Substitutions in a minibinder against a Bradyrhizobium HTH crp-type domain-containing protein

The surface covered by the binder was a largely helical stretch of an HTH crp-type domain-containing protein from Bradyrhizobium, rich in leucine and bordered by arginine and lysine. All structures here were computed, and each effect on binding was a call made from the predicted interface, with nothing measured.

Target sequence: MLTKSRLYHVTRLWVELTRQLHRTVAPEMQHQFGSRIGLLLIGAAVYISTVEGRPMTASGLAAFVGMPRATLIRRLARLRRLGIVDKVGGTYRTTAKRLDQLSRNDQAAPLVRLVRATHEKLR

Starting binder, a 68-residue design of two helices joined by an acidic loop: SAKEELEKAAEEADKATEEYEKKTGVNLFDDDDDDDEDDDDAFNAFLFAFFVYALVSLLVVLKLILSS

Structure prediction before any mutation:
Amino acid sequence: MLTKSRLYHVTRLWVELTRQLHRTVAPEMQHQFGSRIGLLLIGAAVYISTVEGRPMTASGLAAFVGMPRATLIRRLARLRRLGIVDKVGGTYRTTAKRLDQLSRNDQAAPLVRLVRATHEKLR
Amino acid sequence: SAKEELEKAAEEADKATEEYEKKTGVNLFDDDDDDDEDDDDAFNAFLFAFFVYALVSLLVVLKLILSS
Repeated sequence: MLTKSRLYHVTRLWVELTRQLHRTVAPEMQHQFGSRIGLLLIGAAVYISTVEGRPMTASGLAAFVGMPRATLIRRLARLRRLGIVDKVGGTYRTTAKRLDQLSRNDQAAPLVRLVRATHEKLR
Repeated sequence: SAKEELEKAAEEADKATEEYEKKTGVNLFDDDDDDDEDDDDAFNAFLFAFFVYALVSLLVVLKLILSS
């Protein structure tokens, strides 16, 4: 299990928020969100599961993100070609290179500020 | 009107990512071919898109809270 950074926590929040929004957004909107947000959701899901030490199979990821397995596998193959995701023994993980980059850089600061501001309004 | 705010946010995020793709020549999303893309460029495009979409999603949530 890797260290759960601020980036991990914000990413997990976004993943859960996006999954809920996908369930409530009408099908006609999916053409505007579909391919881009779907690819981002896959990458984010692989990242958080890698950090948690519980990497998912293709079937697990497909069920988690709510897309057909064949579509998910094709998009995972693209992320693998781009060096973002590795497949190891049937499960998918964020590559070591990218994990290292993410652990060394505080790229989450703008998102953390926004989450903090939201929290203050909800108190 | 939460649906309307989400649609606006999606449109803004799409415009920003399209602009980024034009400037960098990187096409991360299932459009045309990207055989010769540098891994670092692809990751940077992924991060840019992620932070844009995440930022606008959270801004929509904050905006809805403020209007209630």

Each variant was built on and compared with the template, the best design up to that point. Substitutions always refer to the binder.

The variant with Asp39→Asn and Phe43→Gly was judged worse in predicted binding. In the template, Asp39 made a backbone hydrogen bond to target Arg98, and Phe43 lay against target Arg98, Gln101 and Leu102. The variant could not be placed reliably. Glycine removes the ring and destabilises helices, a plausible cause, although the substitutions were not separated.

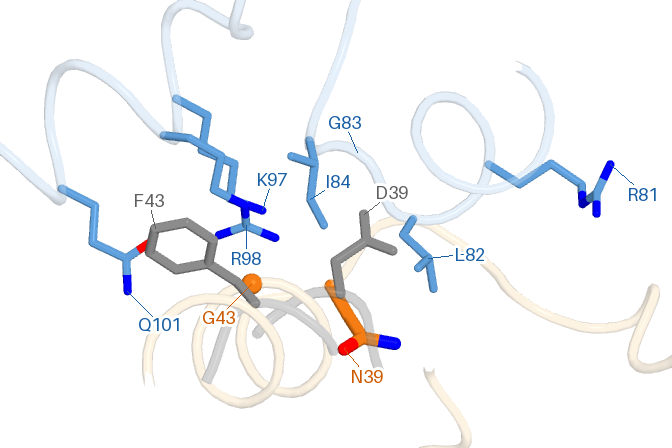
Phe43→Gly and Asp39→Asn near target Leu82, Arg98 and Gln101, with old side chains gray, new ones orange and target residues blue. In every panel, a dashed line is a polar contact in that particular model; the discussion ignores those that don't recur across predictions.

On the prediction, Lys3→Asn, Leu47→Glu and Leu62→Ile would make binding far weaker. Lys3 had formed a salt bridge with target Glu28, while Leu47 and Leu62 had met target Leu102 and Lys121, respectively. No dependable complex emerged, perhaps because glutamate brought a charge into a hydrophobic contact.

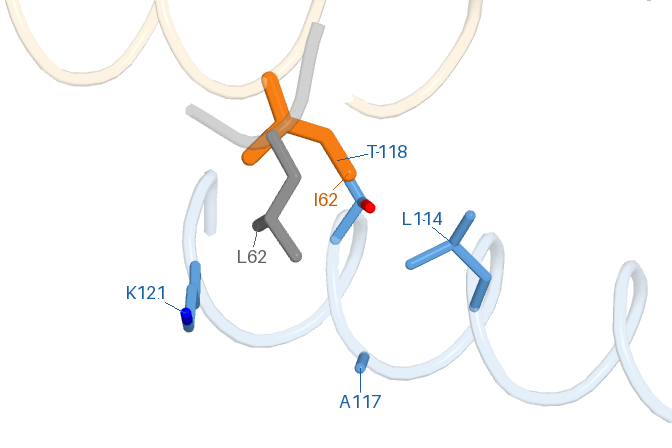
Leu62→Ile with target Leu114, Thr118 and Lys121.

Following Phe46→Tyr and Phe51→Tyr, the binder was expected to bind far more weakly. Phe46 had nestled among target Leu40, Gly43, Leu79 and Ile84, and Phe51 against target Leu7, Gln107 and Leu111. Adding only a hydroxyl to each ring left the binding mode uncertain, suggesting that at least one site lacked room or a partner for a polar group.

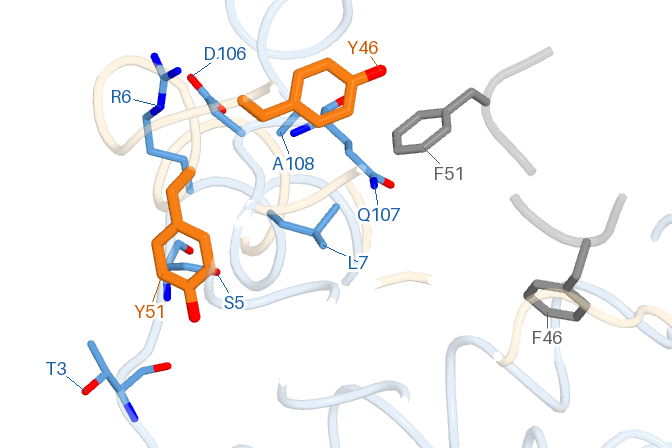
Phe46→Tyr and Phe51→Tyr overlaid on the template's pose, with target Arg6, Leu7, Gln107 and Ala108.

The combination of Glu21→Lys, Asp40→Glu and Phe43→Leu was a large predicted loss for binding. Glu21 had paired with target Arg36, and Asp40 with target Lys97 and Arg98. The variant's position was unresolved. Charge reversal beside an arginine, a longer acid or the loss of the Phe43 ring could each have contributed.

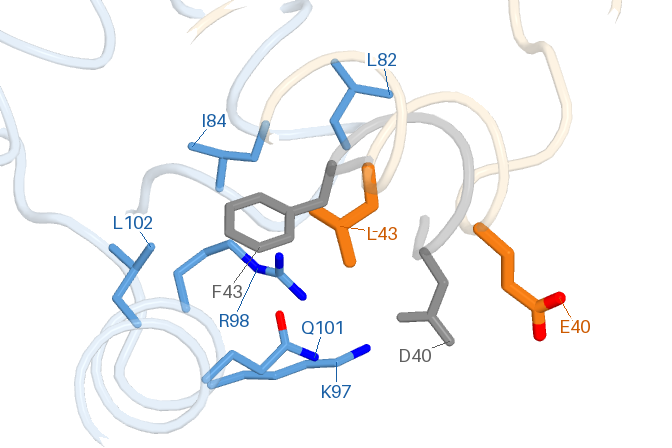
Phe43→Leu and Asp40→Glu with target Lys97, Arg98, Gln101 and Leu102.

Computed binding after Asn27→Glu, Asp30→Tyr, Phe46→Met and Phe51→Ile was much weaker. Asn27 had made a backbone hydrogen bond to target Arg78, which Asp30 only brushed. No trustworthy arrangement was found. Methionine and isoleucine are hydrophobic, but may have filled the two phenylalanine sites poorly.

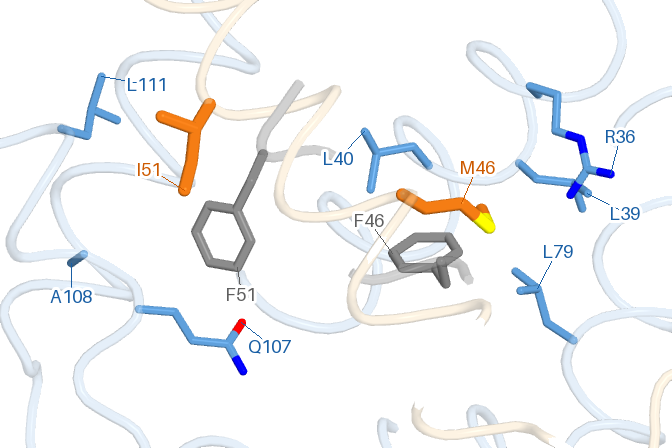
Phe46→Met and Phe51→Ile with target Leu40, Leu79, Gln107 and Leu111.

The variant carrying Leu28→Arg and Glu37→Phe was judged far worse in modelled binding. Leu28 had rested on target Leu39 and hydrogen-bonded through the backbone to target Arg78, whereas Glu37 merely grazed target Leu82. The docking became uncertain, possibly because a positive charge had replaced a hydrophobic group close to a target arginine.

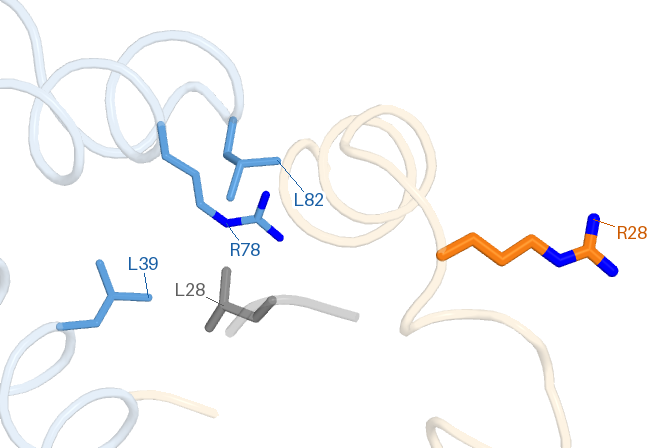
Leu28→Arg overlaid on the template's pose, with target Leu39, Arg78 and Leu82.

According to the prediction, Asp39→Ile and Ser57→Val would weaken binding greatly. Asp39 lay near the start of the second helix, and Ser57 lightly touched target Trp14 and Leu17. The complex was poorly defined. Both replacements are branched and nonpolar, and may have suited the helix badly, but the old contacts did not single out either.

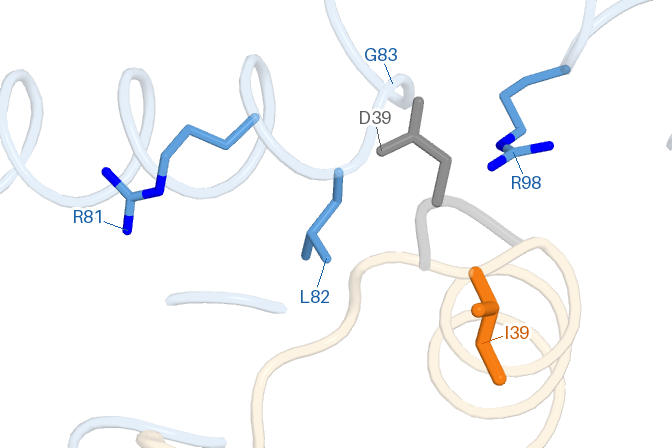
Asp39→Ile with target Arg81, Leu82 and Arg98.

With Leu6→Ile, Phe46→Leu, Tyr53→Glu and Ile65→Phe, the binder was predicted to bind far more weakly. Leu6 had met target Leu21 and Val25, Ile65 target Leu122, and Tyr53 target Arg36, Ile37 and Leu40. The variant found no secure placement. Removing the rings at 46 and 53, both neighbours of target Leu40, was a likely burden.

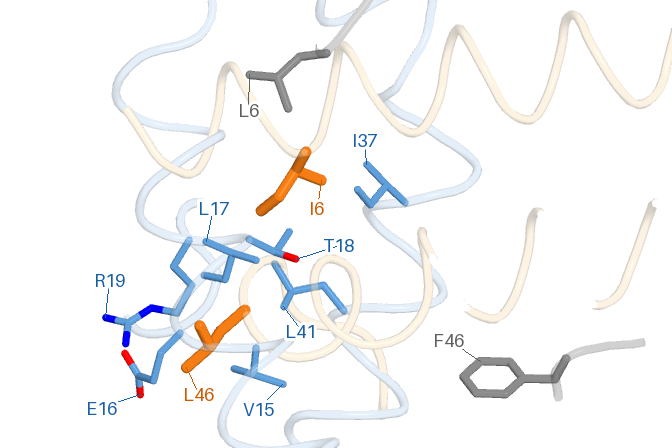
Phe46→Leu and Leu6→Ile overlaid on the template's pose, with target Leu17, Ile37 and Leu41.

Together, Asp30→Glu, Asp39→Glu, Phe43→Asn and Ala54→Trp were a large computed loss for binding. Ala54 had fitted against target Trp14 and Leu111, where tryptophan probably had too little room, and asparagine could hardly replace the nonpolar face of Phe43. No reliable structure was available to test either explanation.

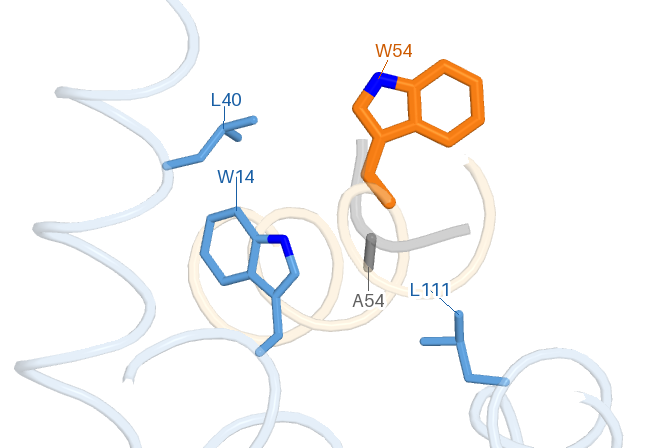
Ala54→Trp overlaid on the template's pose, with target Trp14, Leu40 and Leu111.

Predicted binding after Asn27→Gln and Asp39→Leu was far weaker, and the binder's location became uncertain. The original residues had made backbone hydrogen bonds to target Arg78 and Arg98, respectively, so lost side-chain contacts did not explain this. The short polar side chains may have helped shape the loop and the start of the helix.

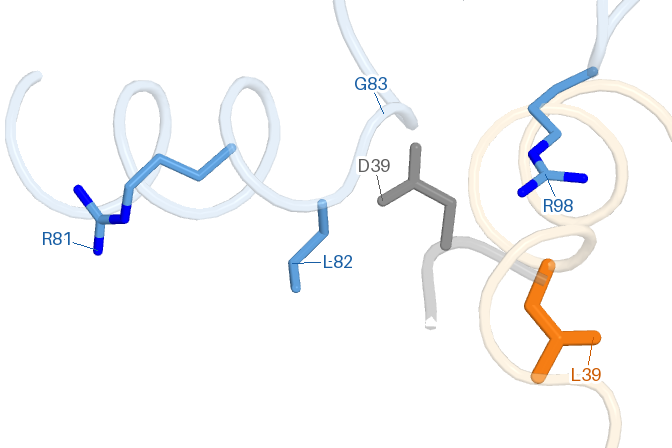
Asp39→Leu overlaid on the template's pose, with target Arg81, Leu82 and Arg98.

The Glu37→Thr and Asp39→Pro variant was judged better in predicted binding and became the template. Thr37 had no persistent target contact, while Pro39 kept the backbone hydrogen bond to target Arg98. With no contact gained, the benefit may have been conformational, since proline, like aspartate, is well suited to the beginning of a helix.

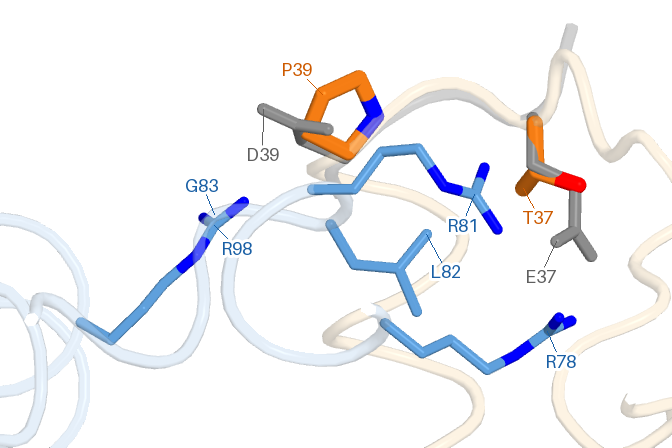
Asp39→Pro and Glu37→Thr with target Arg78, Leu82 and Arg98.

On the prediction, Glu7→Leu, Phe46→Leu, Ala49→Val and Phe50→Arg would make binding much weaker. Glu7 had only skimmed target Met29 and Gln32, but Phe46 and Ala49 had both met target Leu40, and Phe50 had lain against target Thr11 and Trp14. No convincing complex formed, plausibly because this hydrophobic patch lost aromatic rings and gained a charge.

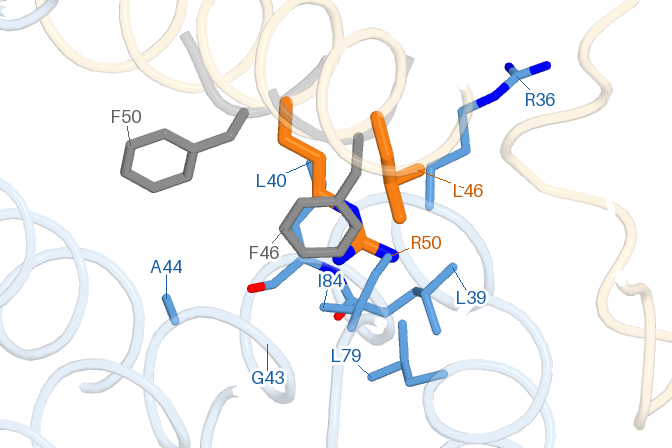
Phe46→Leu and Phe50→Arg overlaid on the template's pose, with target Leu40, Gly43, Leu79 and Ile84.

Following Lys3→Ser, Glu18→Asp and Leu55→Tyr, the binder was expected to bind more strongly, and all three were carried forward. Ser3 met target Met29 in place of the salt bridge to target Glu28. Asp18 kept the salt bridge to target Arg36, with which binder Asp14 gained a backbone hydrogen bond. Tyr55 retained target Leu111 and Leu114 and also reached Pro110, so its broader ring may have helped.

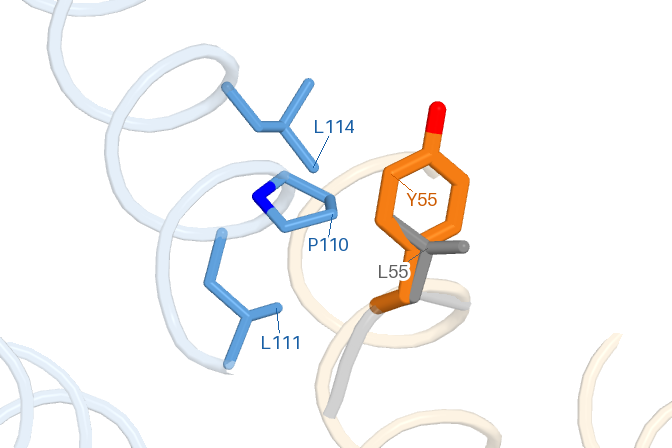
Leu55→Tyr with target Pro110, Leu111 and Leu114.

The pair Asp40→Tyr and Phe43→Trp was a predicted loss for binding, and the template stood. Trp43 still lay against target Arg98 and Leu102, reached target Ile84 and hydrogen-bonded to target Gln101. Tyr40, however, gave up the salt bridges to target Lys97 and Arg98 for only glancing contact. The lost charge pairing probably outweighed anything the larger ring offered.

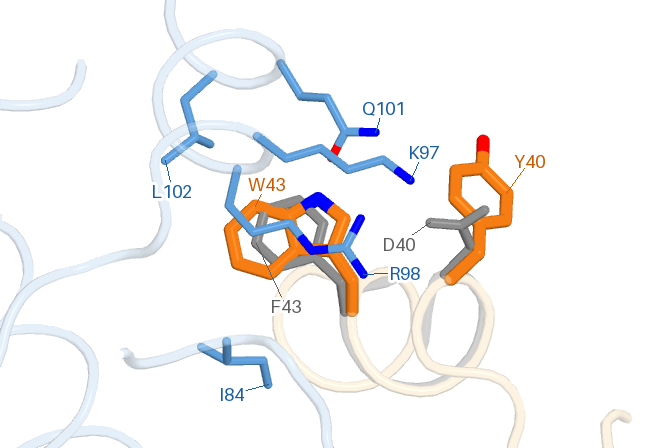
Phe43→Trp and Asp40→Tyr with target Ile84, Lys97, Arg98, Gln101 and Leu102.

Modelled binding after Leu59→Ser and Leu66→Val was stronger, and this variant became the template. Ser59 largely withdrew from target Leu114, while Val66 added target Leu122 to the existing contact with Lys121. Binder Leu58 shifted from target Leu114 to Trp14, and binder Leu62 gained target Val115. The smaller side chains may have let the end of the helix settle differently.

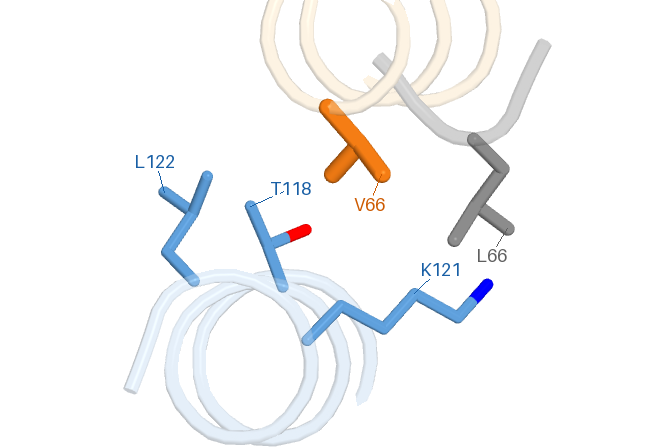
Leu66→Val with target Thr118, Lys121 and Leu122, the old binder overlaid on the new pose.

The variant with Glu7→Lys, Ala10→Leu, Glu21→Met and Ser57→Thr was judged better in computed binding and was retained. Lys7 added target Met29 to the contact with Gln32. Leu10 lay against target Gln32 and Ile37, where alanine had scarcely reached Gln32. Position 21 remained marginal to target Arg36, Thr57 preserved a hydrogen bond to target Trp14, and binder Phe46 lost contact with target Leu39. Fuller packing by the first helix was a reasonable, though unisolated, explanation.

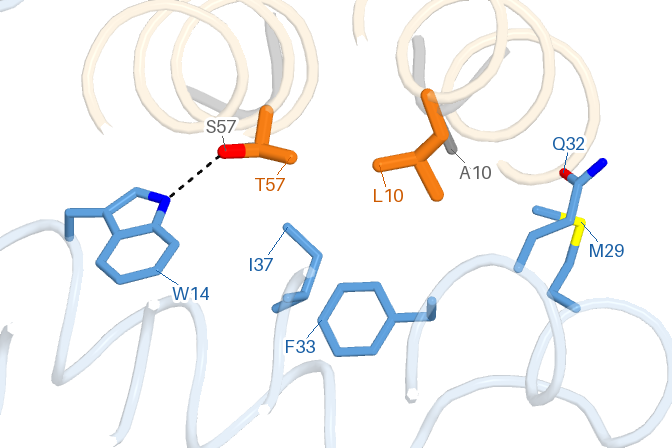
Ala10→Leu and Ser57→Thr with target Trp14, Gln32 and Ile37.

That variant was the best overall, with a confidently modelled interface and predicted binding far better than that of the starting design.

Final binder: SASEELKKALEEADKATDEYMKKTGVNLFDDDDDDDTDPDDAFNAFLFAFFVYAYVTLSVVLKLIVSS

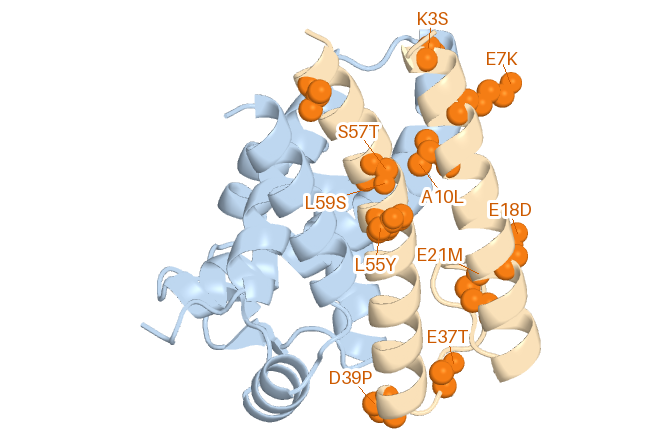
The final complex, with the target pale blue, the binder pale orange and side chains differing from the start as orange spheres.

Taken together, the predictions favored an aromatic face on the binder's second helix: Phe43 against target Arg98 and Leu102, Phe46 and Tyr53 around target Leu40, Phe50 against target Trp14, and Phe51 and Tyr55 around target Leu111. They favored small side chains at binder positions 49 and 54, a hydroxyl at 57 for target Trp14, and nonpolar residues at 10, 28, 47, 62 and 66. At the border they favored aspartates at binder positions 14 and 18 for target Arg36 and at 40 for target Lys97 and Arg98, a loop holding target Arg78, and proline at 39. They disfavored variants that put charge or excess bulk into the hydrophobic centre, altered its phenylalanines or removed the acid at 40. Because substitutions were always made in groups, these preferences remained inferences about individual positions.